The target was a Streptomyces killer toxin-like beta/gamma crystallin domain-containing protein, possibly one domain of a longer chain: MKLNRYLSTVGTAAVLLTGMGSAPAQAQDYGFGCINPGGAAIYTVCEMGIHLGGGESVEVDLHESGGYPVHVCVEPAGGGWDLGCAWMVPGSRAKVATNTTGYTRSVQLIVDTNALVDVRVAGVYRKVA

The starting binder was a nanobody: EVQLVESGGGLVQAGESLRLSCAASGSIGGFQDMGWYRQPPGKQREGVAAIFSDGSTQYAESVKGRFAISKANAKNTVYLQMNSLRPEDTAVYYCKVLLPMFRYWGQGTQVTVSS

Structure prediction before any mutation:
């Protein structure tokens, strides 16, 4: 049985949220996988074409990184300054970046390392409000 | 803000040694995965050596046994000891630091090895 988050407040205080009327829309998980080549100075683009609405964030669950911490970032499509980054290890979850503008942006998910061996990276990302 | 300053480059004869330094200014927090890269004339920048937050190291095959990366945490400084230098080691050497929120490159220091 899948249950959305339920919110309750104390006793006779107003119940601000019930699970029925305020259930959030479930975010779609998207799988990603890429290889950051050993010794390359250039980061690896692991997912392109992410349309991130105003106020939305990219959240990442990292599943694999070959025993290395990896730098997971979100940047504008085609490159540019990162919207945000997280230093991640397998098993971790991070909100990597938030589109702080009022309009939809096209962004990409990238991975960077200092490793001199190939690093296989895999996980899921989702867009969250 | 973090700034990276490389130093220690120069002109040397083949077989000699140099020690490069990369000093970080500002607060760099708990993550210090740092790497040395080089860009030979007319070629792409390539990885040379890396040191990770757990103290482990990696090296490109072309420099194993000749180069040694180390860090002095109290000084926020990473070193590259380069021994038995060869003309093919001629390049601009850069350090790269990965921090939780940012990725930083130094400005580079020239190393020239004459035959």
């Amino acid at each position: 049985m899948k249950l959305n988050r339920y919110l309750s407040t104390v006793g006779t205080a107003a119940v601000l949220l019930t699970g029925m009327g305020s259930a959030p829309a479930q975010a779609q998980d998207y799988g990603f996988g890429c290889i950051n080549p050993g010794g390359a100075a250039i980061y690896t683009v692991c997912e392109m074409g992410i349309h991130l609405g105003g106020g939305e964030s990219v959240e990442v669950d990292l599943h694999e990184s070959g025993g290395y911490p990896v730098h997971v970032c979100v940047e504008p499509a085609g490159g540019g300054w990162d919207l945000g980054c997280a230093w991640m290890v397998p098993g971790s979850r991070a909100k990597v970046a938030t589109n702080t503008t009022g309009y939809t942006r096209s962004v990409q998910l990238i991975v960077d390392t200092n490793a001199l061996v190939d690093v296989r990276v895999a996980g899921v990302y989702r867009k969250v409000a | 803000e973090v700034q990276l300053v490389e130093s220690g480059g120069g002109l040397v004869q083949a077989g000699e040694s140099l020690r490069l330094s990369c000093a970080a200014s500002g607060s760099i927090g708990g993550f210090q995965d740092m790497g040395w890269y080089r860009q030979p004339p007319g070629k792409q920048r390539e990885g040379v050596a890396a040191i990770f937050s757990d103290g482990s190291t990696q090296y490109a095959e072309s420099v194993k046994g000749r180069f040694a990366i180390s860090k002095a945490n109290a000084k926020n400084t990473v070193y590259l000891q380069m021994n038995s230098l060869r003309p093919e080691d001629t390049a601009v050497y850069y350090c790269k630091v990965l921090l939780p929120m940012f990725r930083y490159w130094g400005q580079g220091t020239q190393v020239t090895v004459s035959s």

Both chains were numbered sequentially, without an antibody numbering scheme. The site combined strands carrying H71, C73, E75, W87 and D112 with loops around A41, Y68, D82 and N114. The nanobody met it with all three CDRs and part of its framework. All structures were modeled, and every effect on binding is a prediction.

The first mutant combined M34D in CDR1, A50D and Y59M in CDR2, and R103Q in CDR3, and it ranked far worse than the start. It could not be placed reliably on the target. The binder's R103 had formed salt bridges with the target's E75, D82 and D112, which neutral glutamine cannot do. A50 had rested against the target's N114, while M34 and Y59 only grazed N114 and L116. Removing a positive charge and adding negative ones may have suited this acidic site poorly.

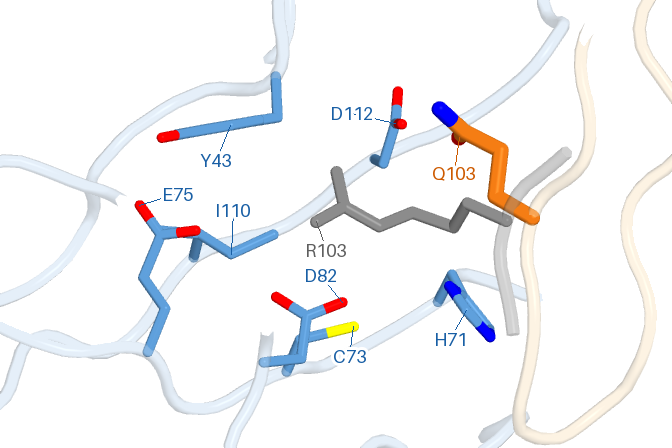
R103Q overlaid on the earlier pose near target E75, D82 and D112, with the old side chain gray, the new one orange and target residues blue. Only one of the repeated predictions is pictured each time, with dashes for its possible hydrogen bonds; the text goes by what most predictions agree on, which may be fewer bonds.

With G35H in CDR1, F52R and Q58Y in CDR2, and L98H in CDR3, the design ranked far worse. The binder shifted to a different pose, with H35 and Y58 against the target's W81. R52 kept none of the phenylalanine's packing on Y68, N114 and A115, and H98 merely brushed E75, whereas leucine had lain among H71, W87 and the D112–N114 stretch. Polar replacements for these hydrophobic residues may have undermined the original pose.

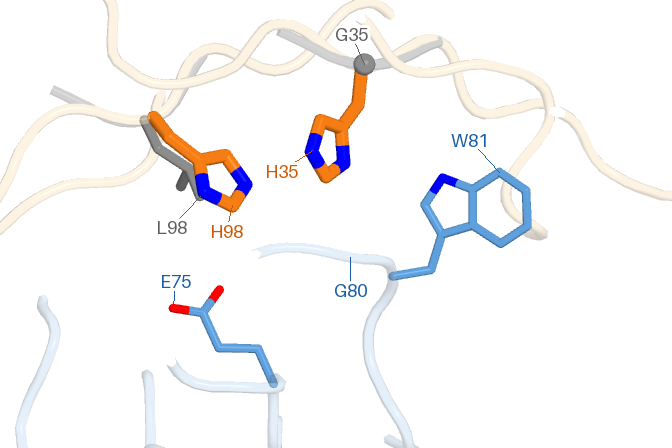
L98H and G35H near target E75, G80 and W81, with the old binder overlaid on the new pose.

A far worse rank followed F31W and D33Y in CDR1 with F102L in CDR3. No dependable pose emerged. Both phenylalanines had been peripheral, but D33 had packed against the target's W87 and hydrogen-bonded through its backbone to N114, so a bulky ring there was a plausible source of trouble.

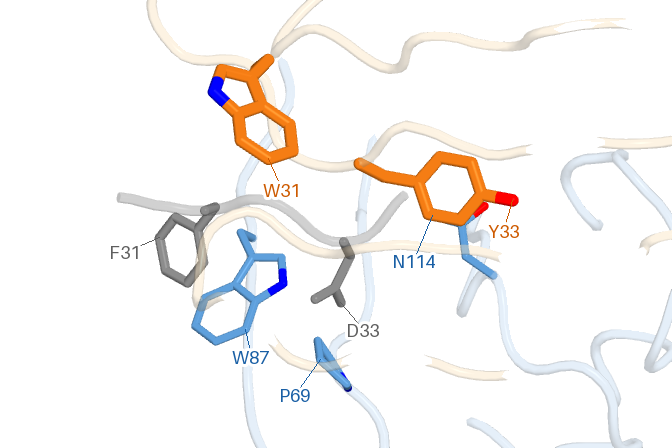
D33Y and F31W beside target P69, W87 and N114.

The CDR3 pair L98I and R103S ranked worse. Isoleucine kept most of the leucine's packing but not that on the target's D112, and serine was too short to do more than graze H71 and D112. The salt bridges at 103 disappeared, as did backbone hydrogen bonds from the binder's L99 and P100 to H71, suggesting that the loop sat less snugly.

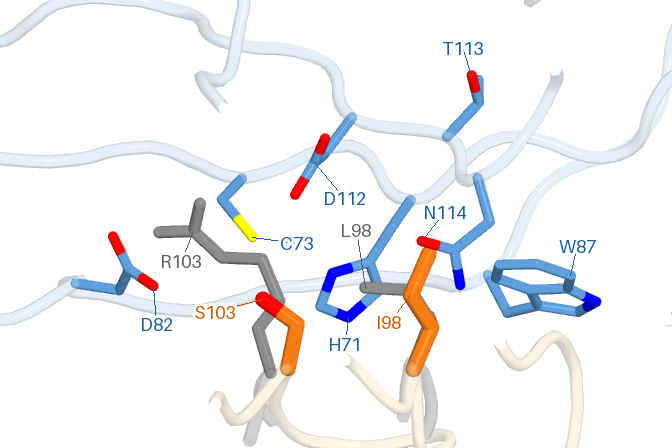
L98I and R103S among target H71, D82, W87 and D112.

Q32L in CDR1 and S53P in CDR2 together ranked better, and this mutant became the working design. Neither original residue had held a steady contact, nor did L32, but P53 packed on the target's W87, a natural partner for proline's nonpolar ring. The binder's D33 gained a hydrogen bond to N114, while P100 lost its bond to H71.

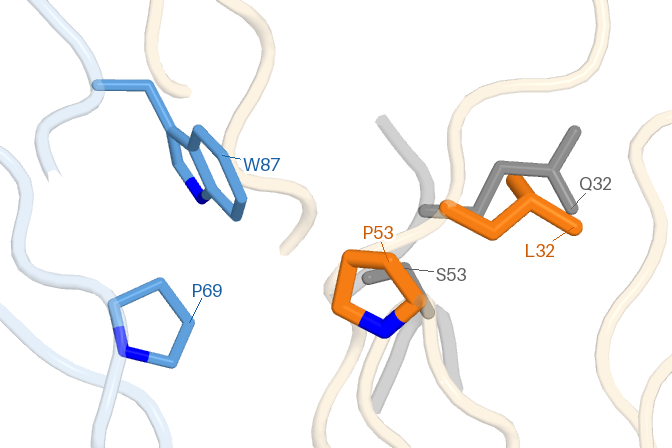
S53P and Q32L near target P69 and W87.

Combining A50Y in CDR2 with K96M in CDR3 gave a mutant that ranked far worse. Its pose was uncertain. Methionine could replace neither the lysine's salt bridge to the target's D112 nor its hydrogen bond to the T113 backbone, and tyrosine may have been too large where alanine had met N114.

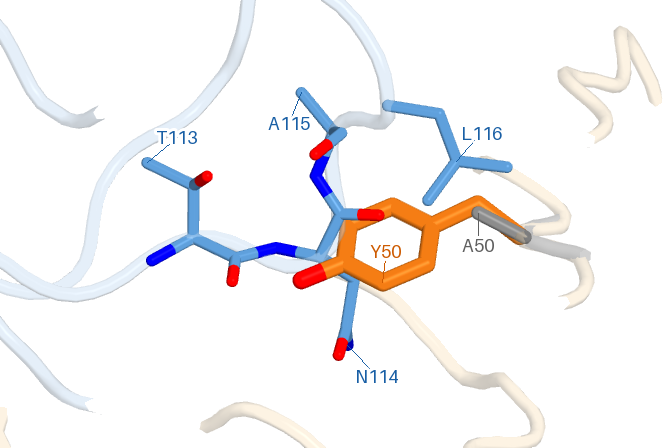
A50Y overlaid on the earlier pose beside target T113 to L116.

F31V in CDR1 and R103L in CDR3 left the rank about the same, and the working design was retained. Position 31 lost its packing on the target's W87, and L103 lay against D112 without any of the arginine's salt bridges. Those charge pairs therefore seemed dispensable, at least with leucine in their place.

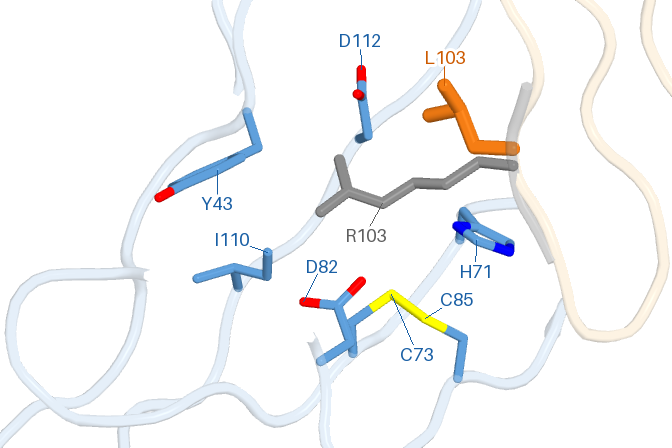
R103L near target H71, C73, D82 and D112.

The mutant carrying D33W and G35N in CDR1 and L98F in CDR3 ranked far worse. W33 packed on the target's P69, W87 and N114 but gave up the aspartate's hydrogen bonds to the latter two. N35 formed its own bonds to N114, and F98 exchanged contact with H71 for W87 and D112. Meanwhile the binder's Y37 and A50 lost N114, and P53 lost W87, so the added bulk apparently displaced established contacts.

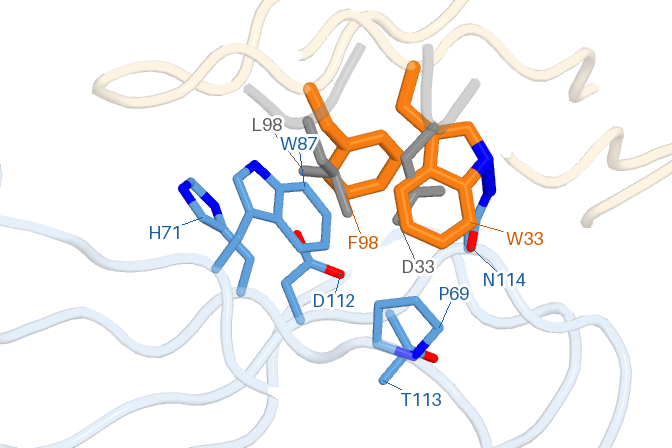
L98F and D33W among target P69, H71, W87 and N114.

Q58E in CDR2, with L98K and P100L in CDR3, ranked far worse. No convincing complex was obtained. Q58 had hydrogen-bonded to the target's Y68 and the L116 backbone, and glutamate lacks its amide donor. Lysine brought a charge where leucine had packed on H71, T113 and N114, and replacing P100, whose backbone had bonded to W87, may have loosened the loop.

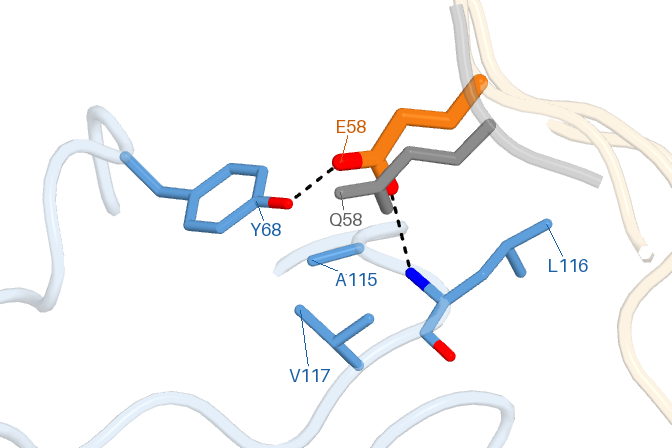
Q58E beside target Y68, A115, L116 and V117.

The rank was essentially unchanged by L99F and R103K in CDR3, which were not carried forward. Position 99 kept its hydrogen bond to the target's H71, as expected of a backbone interaction. K103 still packed on H71 and paired with D112, though no longer with E75 or D82.

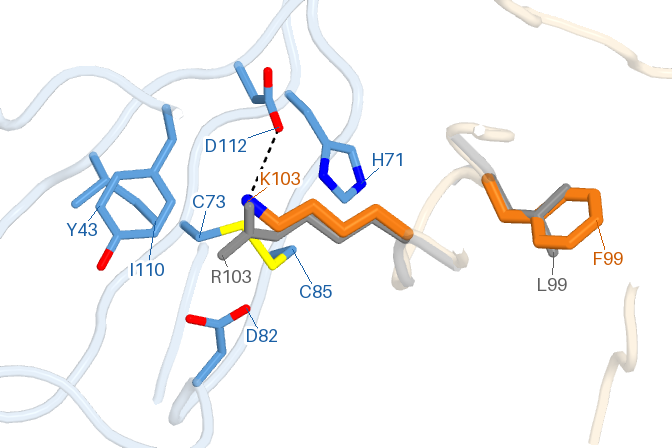
R103K and L99F near target H71, D82 and D112.

When R103K was paired with the CDR2 reversion P53S, the mutant ranked worse. K103 behaved as before, but serine lost the proline's packing on the target's W87, and the binder's D33 lost a hydrogen bond to N114. Since lysine had been tolerated alongside L99F, the missing proline was the likelier cause.

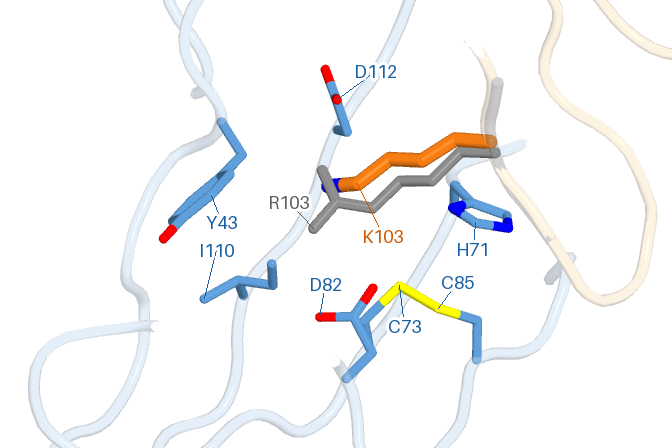
R103K near target H71, C73, D82 and D112.

G35F in CDR1 with K96P in CDR3 ranked far worse. The binder found no reliable position. Proline removed the lysine's links to the target's D112 and T113 and may have distorted the base of CDR3, while phenylalanine probably crowded N114, which glycine had only skimmed.

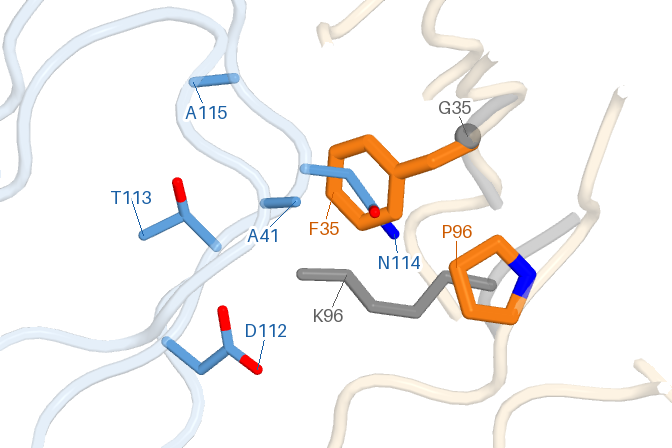
K96P and G35F overlaid on the earlier pose near target D112, T113 and N114.

Joining G35F in CDR1 to A50Y and Q58W in CDR2 produced a far worse rank. Again the pose was unresolved. Although K96 was intact, large rings replaced the small residues flanking the target's N114 and the glutamine bonded to Y68 and L116, which suggested little spare room around this loop.

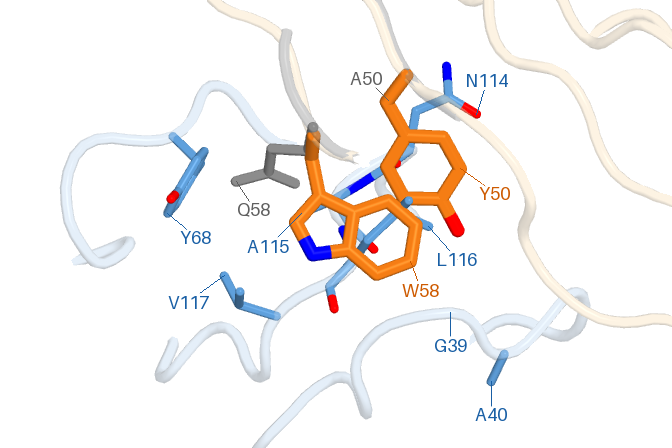
Q58W and A50Y overlaid on the earlier pose near target Y68, N114 and L116.

The CDR3 edits L98F, P100R and F102Y ranked better and passed into the working design. F98 kept the target's H71 and T113, gave up N114, and added W87 and D112, plausibly because a broad ring suited the aromatic neighbors. R100 preserved the backbone bond to W87. However, Y102 lost a backbone bond to H71, the binder's F52 lost N114, and K96 lost its bond to T113, so the contacts explained the gain only partly. The result did suggest that D33W or G35N, rather than F98, had caused the earlier setback.

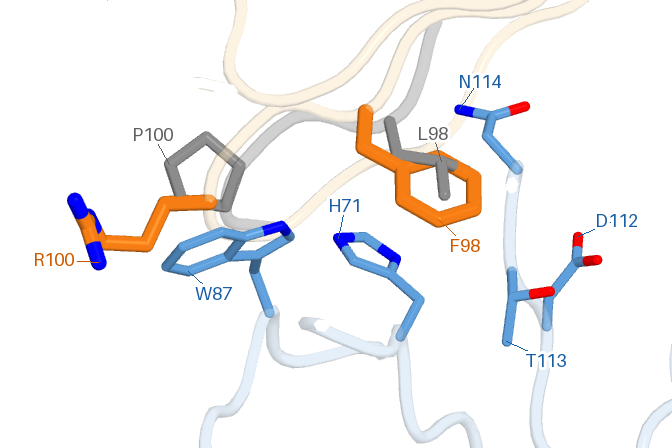
L98F and P100R among target H71, W87, D112 and T113.

G30S, F31I and M34V in CDR1, together with F52W in CDR2, ranked better and were kept. Positions 30 and 31 had no stable contact before or after, and 34 still only grazed the target's N114. The larger ring of W52 retained Y68, P69 and A115 and also reached N114. The binder's K96 regained its T113 bond and added a backbone bond to N114, while Y37 lost one to T113. Tryptophan was the most visible contributor, but its effect was not isolated.

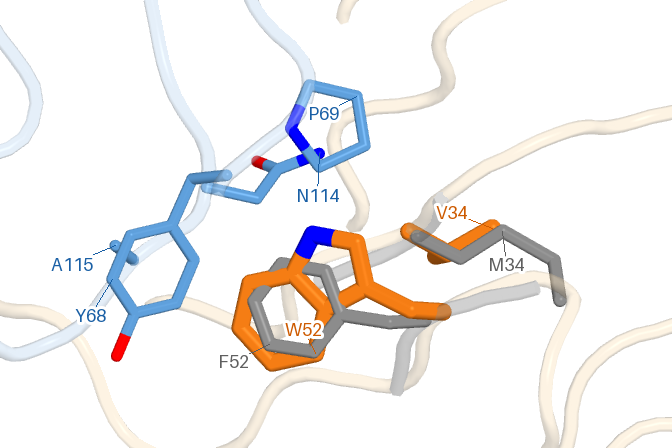
F52W and M34V near target Y68, P69, N114 and A115.

This mutant was the best overall and ranked far better than the start, with a confidently predicted interface: EVQLVESGGGLVQAGESLRLSCAASGSIGSILDVGWYRQPPGKQREGVAAIWPDGSTQYAESVKGRFAISKANAKNTVYLQMNSLRPEDTAVYYCKVFLRMYRYWGQGTQVTVSS

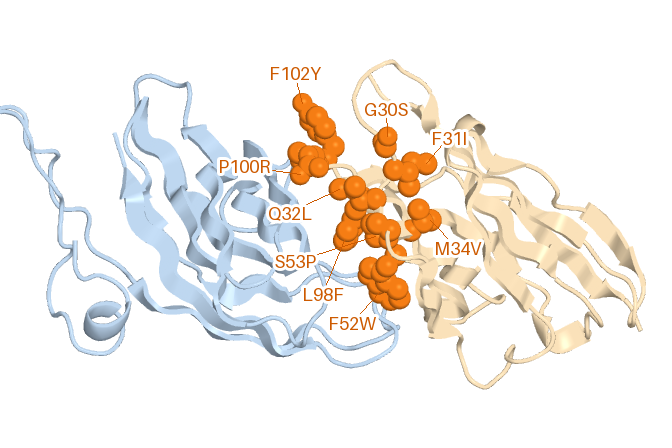
The final complex, with the target pale blue, the binder pale orange and side chains differing from the start as orange spheres.

For this target, the predictions favored a binder that surrounded N114 closely and covered the nearby aromatic residues. That meant aspartate at binder position 33 to hydrogen-bond with W87 and N114, lysine at 96 to pair with D112, glutamine at 58 for Y68 and L116, and small residues at 35 and 50. Packing was best supplied by an aromatic at 52 against Y68 and P69, proline at 53 against W87, and phenylalanine at 98 against H71 and W87. Framework residues Y37, R45 and W105 covered the target's A41, though they were never varied. Positions 99 and 100 bonded through their backbones and accepted other side chains, while 103 tolerated lysine or leucine in place of arginine. The predictions disfavored mutants with bulk at 33, 35 or 50, polar or charged residues at 52 or 98, or replacements of K96 or Q58, although each of these was tested only alongside other edits.